# Minibinder design against a bacterial DUF190 domain-containing protein

The target is a bacterial DUF190 domain-containing protein.

Target sequence: MELPAQCALLRIFFGEDDRAADGKPLHEAIVIKAREAGMAGATVLRGPLGFGRSSVLHTAKILRLSQDLPIVVEIIDAPEKIDVLIPAIKALTSKKSCLITREKVEVIRYGDGD

Starting binder: GYYVLDFEVKAREKGSKEIQVYPLEMYDMPNAPKKLTPKVRKRRKAAAREKVKSVYPDLEILSVSVKLRRLD

Predicted complex (target, then binder):
Amino acid sequence: MELPAQCALLRIFFGEDDRAADGKPLHEAIVIKAREAGMAGATVLRGPLGFGRSSVLHTAKILRLSQDLPIVVEIIDAPEKIDVLIPAIKALTSKKSCLITREKVEVIRYGDGD
Amino acid sequence: GYYVLDFEVKAREKGSKEIQVYPLEMYDMPNAPKKLTPKVRKRRKAAAREKVKSVYPDLEILSVSVKLRRLD
């Protein structure tokens, strides 16, 4: 699977204990939706539970988000594919405290290289 | 296959003695590696280091471990 040079980065920030309607962890539900939508991949970053948060925060925006919504899922793909995915993500997060952001990114390199 | 790379990144803020563990998961769909050869392990650890540096640029990264986990 190839990515175009001009992509969108989708970030979904939410609480560590958030779950989908079926009881699965919310990050798993999001990744499954991304797989169903044919996304190239996803990255889940978890902040340390209850320790070191203040000592690892580096920008004011990231600092505040990582303290309040410590789980972030990042998905990079073609903008039109990301835009098709967004409604499903909004449905999964509809009654939860979360933040969803979309930004333009330029993909310099994708894959393991050879 | 549907596989996840589970990382644990041990790091500390510069000037601190407190070591923290940053868990991170990477999902490659549909072309996830099915095996952690030495070459894949090295490259994916480097990717995890770069991701943590991009989010937390002032961390001193001490070590990275990686495991491959099957989800289905």

All structures and binding effects here are predictions from computer models, not measurements.

## Trial 1: E13G + D28E

The edits remove a side chain from the binder's first strand and lengthen an acid on its second. The starting design has no reliable pose, so neither residue has known contacts. Predicted binding is about the same, and the parent stays. G13 has no lasting partner, and E28 only grazes target A40 and G41.

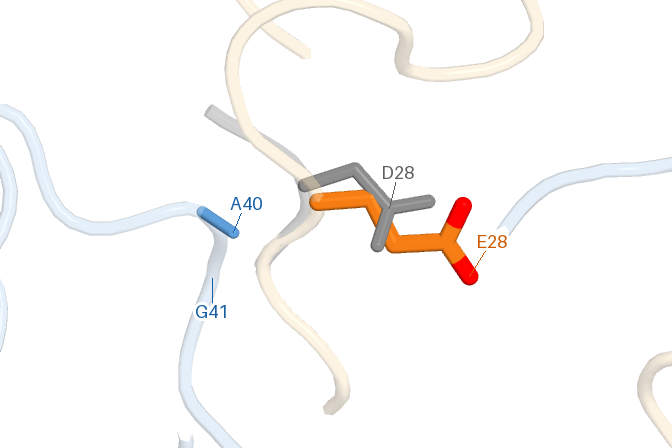
D28E beside target A40 and G41, with the old side chain gray, the new one orange and target residues blue. Each close-up shows one of several predicted models, with close polar atoms joined by dashes; some don't hold up in repeat predictions, and the text doesn't count them.

## Trial 2: Y56E

An acid replaces binder loop residue Y56, whose contacts are likewise unknown. The ranking hardly moves, and the edit is dropped. The variant cannot be placed reliably either, so little is learned about this position.

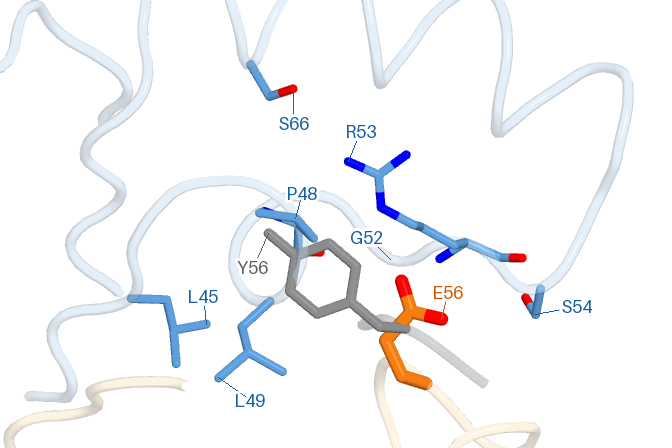
Y56E with target L45, P48, L49 and S66.

## Trial 3: N31R

Binder loop residue N31, also without defined contacts, becomes a long, positive arginine. Computed binding goes up, making this the new parent. R31 hydrogen-bonds to the backbone of target M1 and lies against Y110. Its reach may help settle the binder into a defined pose.

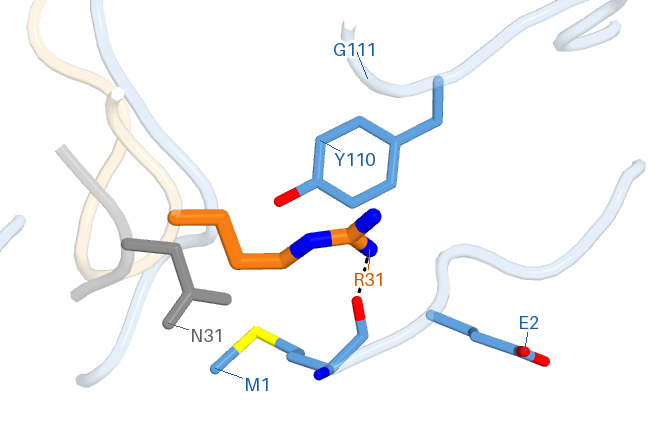
N31R with target M1, E2, Y110 and G111.

## Trial 4: Q20M + E25F

Both edits put hydrophobic side chains on the binder's second strand, where Q20 rests on target P48 and E25 pairs backbone to backbone with target V44. Predicted binding is far weaker, and the parent is kept. The pose becomes uncertain, and the loss cannot be assigned to either edit alone.

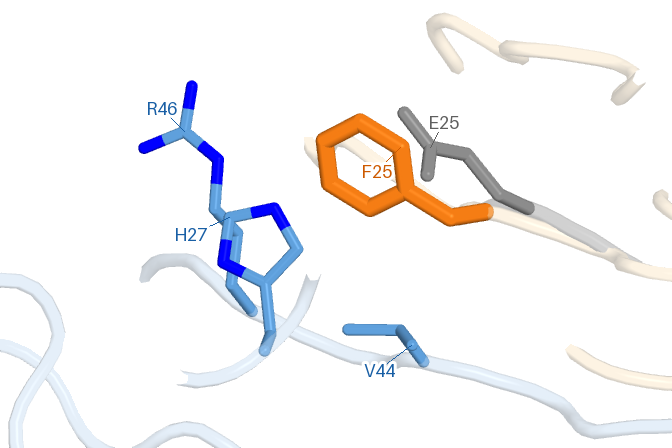
E25F with target H27, V44 and R46.

## Trial 5: L24P + P33Y + R43A

On the binder's second strand, L24 covers target T43 and L45, while loop residue P33 brushes target D112. Helix residue R43 lies against D112 and hydrogen-bonds to its backbone, close to the target's positive R109. The variant ranks far lower and is discarded.

No dependable pose remains. Proline lacks a backbone NH and fits strands poorly, making L24P a plausible cause, but alanine also removes the side chain that reached D112.

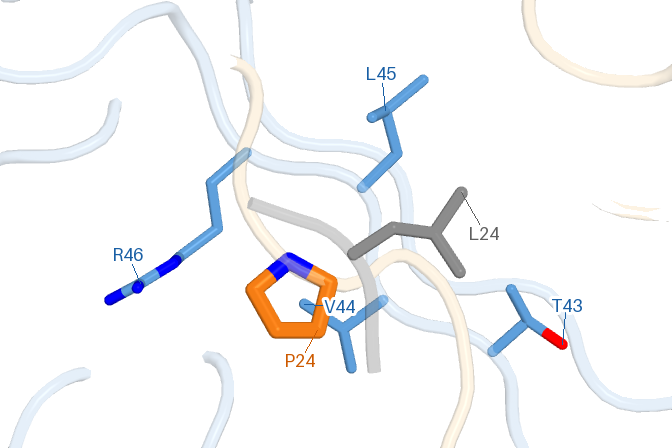
L24P laid onto the earlier design's pose, with target T43, V44, L45 and R46.

## Trial 6: R43K

This edit keeps the charge of binder R43 but replaces the guanidinium group that bonds to the backbone of target D112. It underperforms in silico, so arginine stays.

K43 still touches D112 and sits near R109, but the hydrogen bond is gone, a likely cost. Binder K51 and V55 also lose target T43 and V72, respectively, although binder E25 gains a salt bridge to target R46.

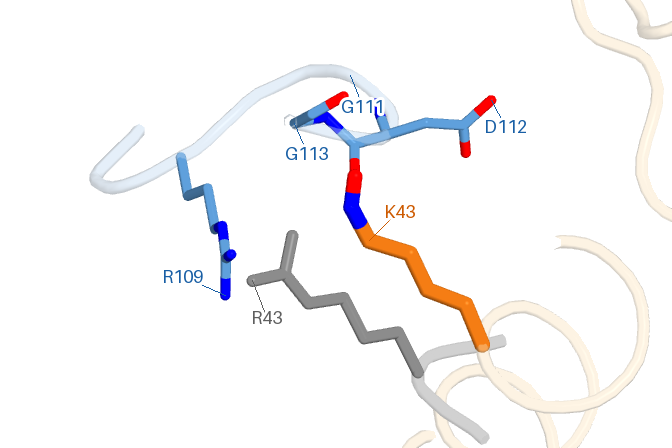
R43K with target R109, G111, D112 and G113.

## Trial 7: R43E

Here the charge is reversed where binder R43 meets target D112 and approaches R109. Computed binding goes down, and the parent stands.

E43 holds no steady contact, and binder V40 loses D112 too. Together with the lysine result, this suggests that arginine's bond to the D112 backbone outweighs any repulsion from R109.

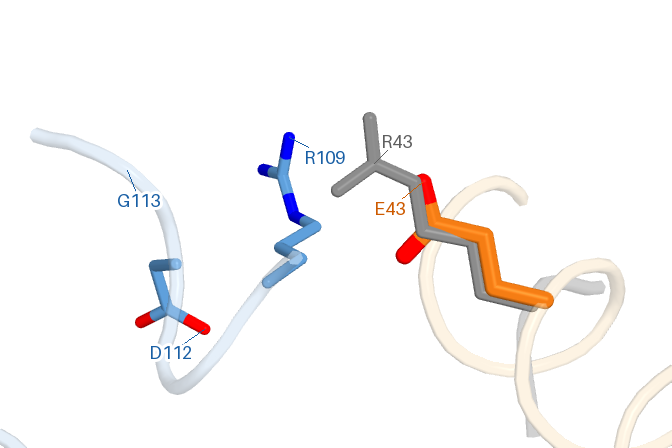
R43E with target R109, D112 and G113.

## Trial 8: Y27V

Binder Y27, on the second strand, covers target V31, A42 and V44 and pairs with the A42 backbone. With valine there, the design is far inferior by the score and is rejected. Its pose is no longer reliable. Valine suits strands, but is probably too short to cover this hydrophobic patch.

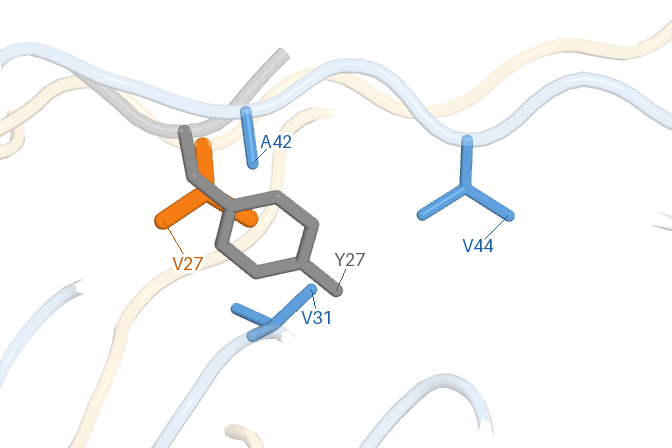
Y27V with target V31, A42 and V44.

## Trial 9: Y56F

The edit removes the hydroxyl from binder Y56, a loop residue that now touches target L45 and T59. Predicted binding is weaker, so tyrosine is retained.

F56 keeps L45 but loses T59, while binder E18 picks up target F51. The hydroxyl may help seat the ring in this pose; Y56E, tried before a pose was established, could not test that.

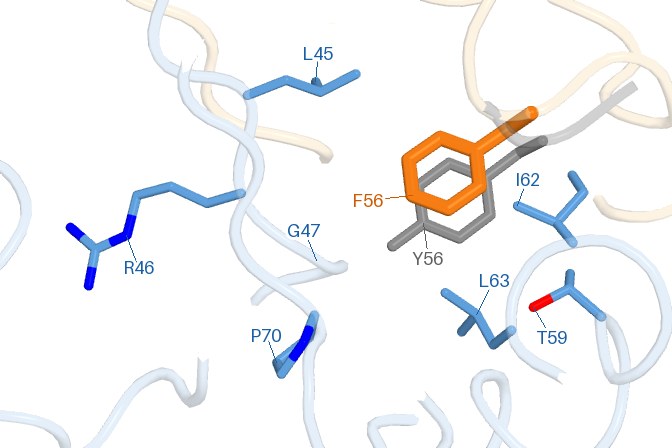
Y56F with target L45, T59, I62 and L63.

## Trial 10: M29F

Binder M29, just past the second strand, lies on target helix residues A34 and R35 and hydrogen-bonds through its backbone to A40. Phenylalanine outperforms it in silico and is carried forward.

F29 preserves those contacts and adds target V31 and G41. Binder P30 gains target A40, though Y27 loses V44. A broad, rigid ring probably fills the space between the target's helix and strand better than flexible methionine.

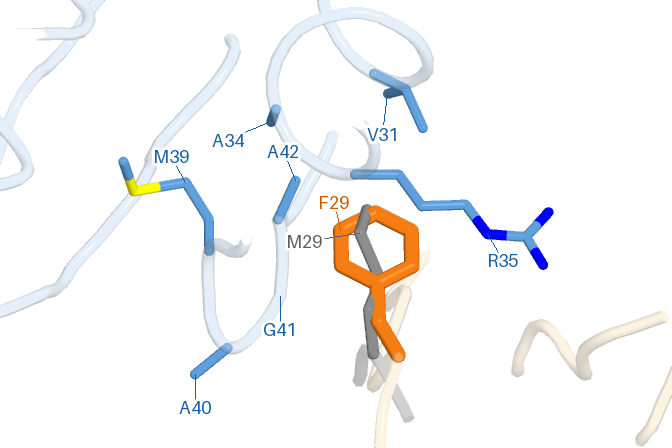
M29F with target V31, A34, R35, A40 and G41.

## Trial 11: G1E + E25L

The binder's terminal G1 only skims target R35, and strand residue E25 pairs with the target V44 backbone. The double edit ranks lower and is not kept.

E1 finds no stable partner, while L25 maintains the pairing and packs against V44. Binder R43 gains packing on target D112, but V52 loses target L45 and S54 loses its hydrogen bond to target R11. Those losses recur in other variants without a clear penalty, so the contacts leave the drop unexplained.

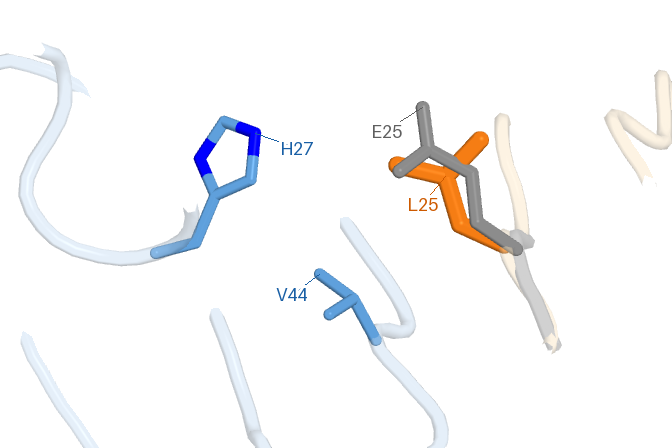
E25L with target H27 and V44.

## Trial 12: L24I + D72E

Binder strand residue L24, on target T43 and L45, changes its branching, and terminal D72, in marginal contact with target R35, is lengthened. Computed binding is essentially unchanged, so the parent remains.

E72 forms a salt bridge with R35, but I24 keeps only L45. Binder V52 and S54 again lose target L45 and R11. Gains and losses may cancel.

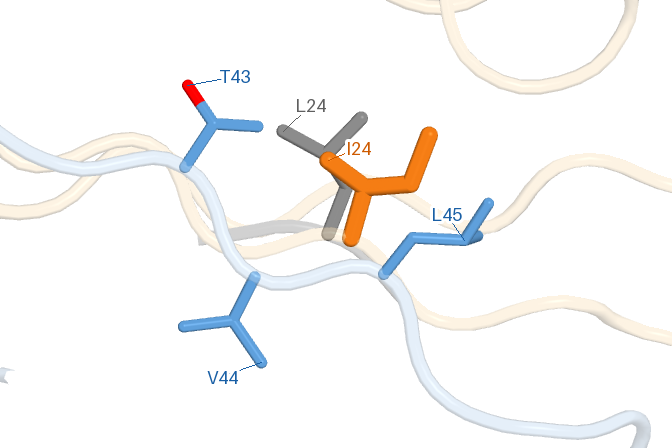
L24I with target T43, V44 and L45.

## Trial 13: D58E

This lengthens a binder loop acid that has no persistent target contact. The variant ranks about level with the parent and is set aside. E58 finds no partner either, and the loss of packing between binder V52 and target L45 appears to matter little.

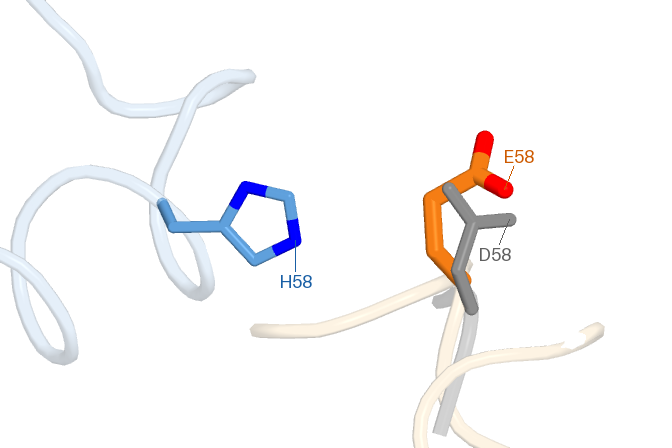
D58E near target H58.

## Trial 14: E13P + P23E

On the binder's first strand, E13 lightly touches target S55 and H58. On the second, P23 rests against target R46 and hydrogen-bonds to its backbone. Predicted binding is stronger, and both edits enter the parent.

P13 has no steady contact. E23 keeps the backbone bond, forms a salt bridge with R46 and touches target L49, while binder R43 gains packing on target D112. Replacing a strand proline with an acid beside R46 is the likelier source of the gain, though neither edit is tested alone.

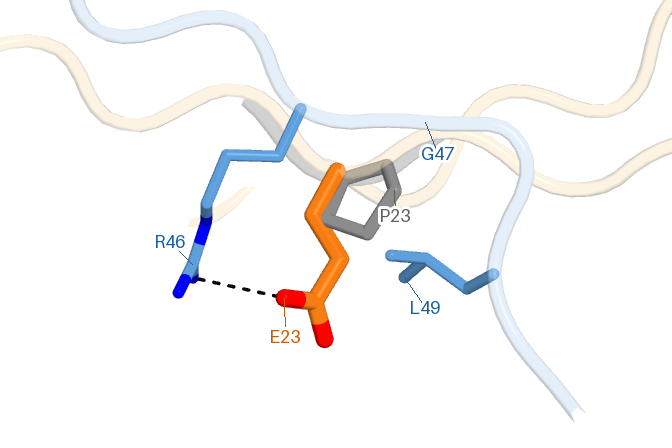
P23E with target R46, G47 and L49.

## Trial 15: Y22F + L24F

Both edits place phenylalanine on the binder's second strand, where Y22 covers target G47 and P48, and L24 covers T43 and L45. Computed binding falls sharply, and the parent is retained.

The pose shifts. F22 holds P48, F24 holds L45, and both meet target L49, as do binder K51 and V55. Binder Y27 regains target V44. However, binder Q20 loses P48, V21 loses its backbone pairing with L49, and E23 loses its salt bridge to R46. The added hydrophobic contacts seem to come at the expense of strand alignment.

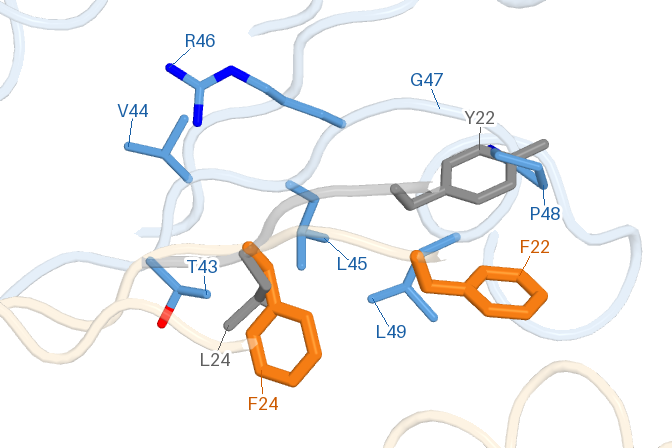
Y22F + L24F with target T43, L45, G47, P48 and L49.

## Trial 16: Y27R + R44Y

Binder Y27 covers target V31 and A42 and pairs with the A42 backbone, while helix residue R44 forms a salt bridge with target D112. The variant underperforms badly in silico and is dropped.

R27 keeps the pairing and V31 but no longer packs on A42, and Y44 has no lasting contact. Binder P30 and R43 lose packing on target A40 and D112, though Y22 gains L45. Both the charge on a hydrophobic patch and the missing salt bridge could contribute.

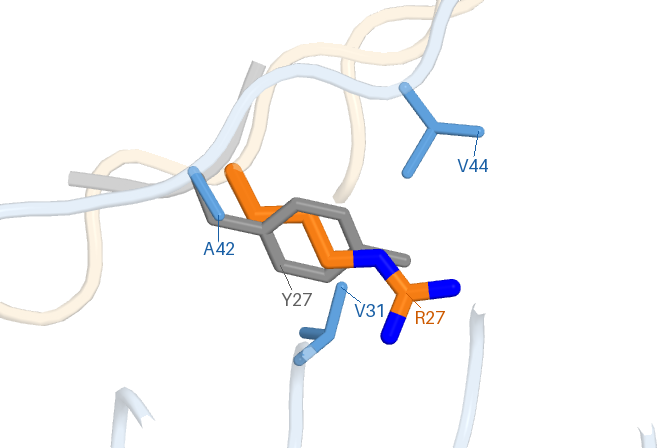
Y27R with target V31, A42 and V44.

## Trial 17: I19V + Q20L + E50Q

Binder loop residue I19 and helix residue E50 have no steady target contacts, whereas strand residue Q20 rests on target P48. The triple edit is superior by the score and becomes the parent.

V19 and Q50 remain without partners, but L20 spans target P48 and V56. Binder Y22, M26 and Y56 gain target L45, T43 and S66, respectively, while L24 and R43 lose packing on T43 and D112. Leucine's fit to a nonpolar surface is a plausible explanation, but is not isolated.

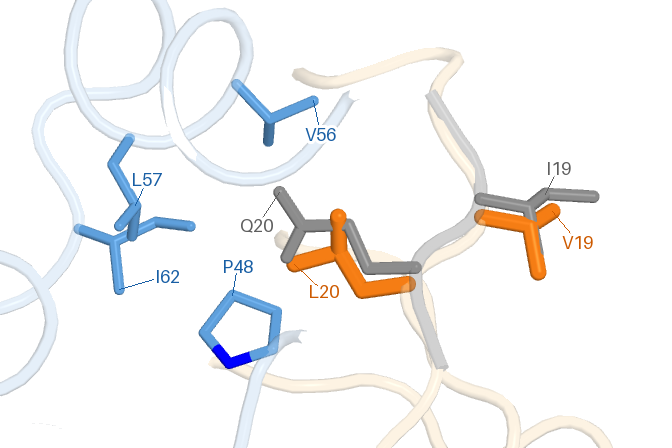
Q20L and I19V with target P48, V56, L57 and I62.

## Trial 18: E25W + Y27R

On the binder's second strand, E25 pairs with target V44 and now forms a salt bridge with R46. Y27 pairs with target A42 and packs against it and V31. Predicted binding is much weaker, and the edits are rejected.

The model gives no trustworthy pose. Losing the acid, the tyrosine ring or both may be responsible.

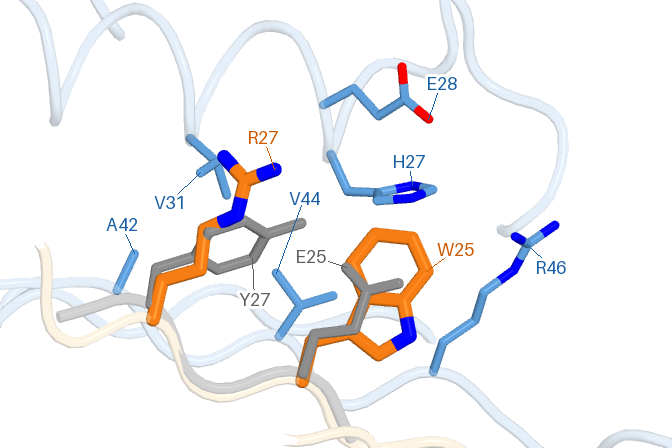
E25W + Y27R with target H27, V31, A42, V44 and R46.

## Final design and design guidance

The best design comes from trial 17 and carries E13P + I19V + Q20L + P23E + M29F + N31R + E50Q. It ranks far above the start and has a confidently predicted interface.

Final binder: GYYVLDFEVKARPKGSKEVLVYELEMYDFPRAPKKLTPKVRKRRKAAARQKVKSVYPDLEILSVSVKLRRLD

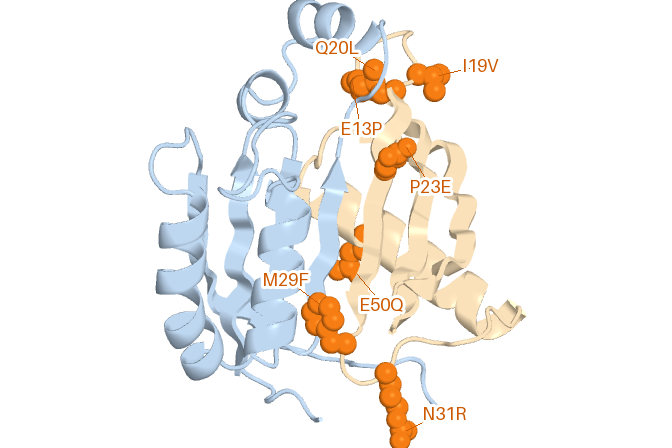
The final complex, with the target pale blue, the binder pale orange and side chains that differ from the start as orange spheres.

The predictions favor a binder strand that pairs along the target's own. The backbones of binder V21, E23, E25, Y27 and F29 bond to target L49, R46, V44, A42 and A40, respectively.

Along this stretch, they favor aromatic rings at binder 27 and 29 over target V31, A34 and A42, and acids at 23 and 25 beside target R46. Binder L20, Y22, L24 and Y56 supply nonpolar cover around target L45 and P48. On the binder helix, R43 and R44 engage target D112, K51 meets E74 and S54 meets R11. R31 improves the early ranking, although its contacts are not among those of the final interface.

The predictions argue against shrinking Y27, removing the Y56 hydroxyl, or replacing R43 with lysine or glutamate. On the less certain evidence of combined edits, they also disfavor arginine at 27, hydrophobic residues at 25, and proline or phenylalanine at 24.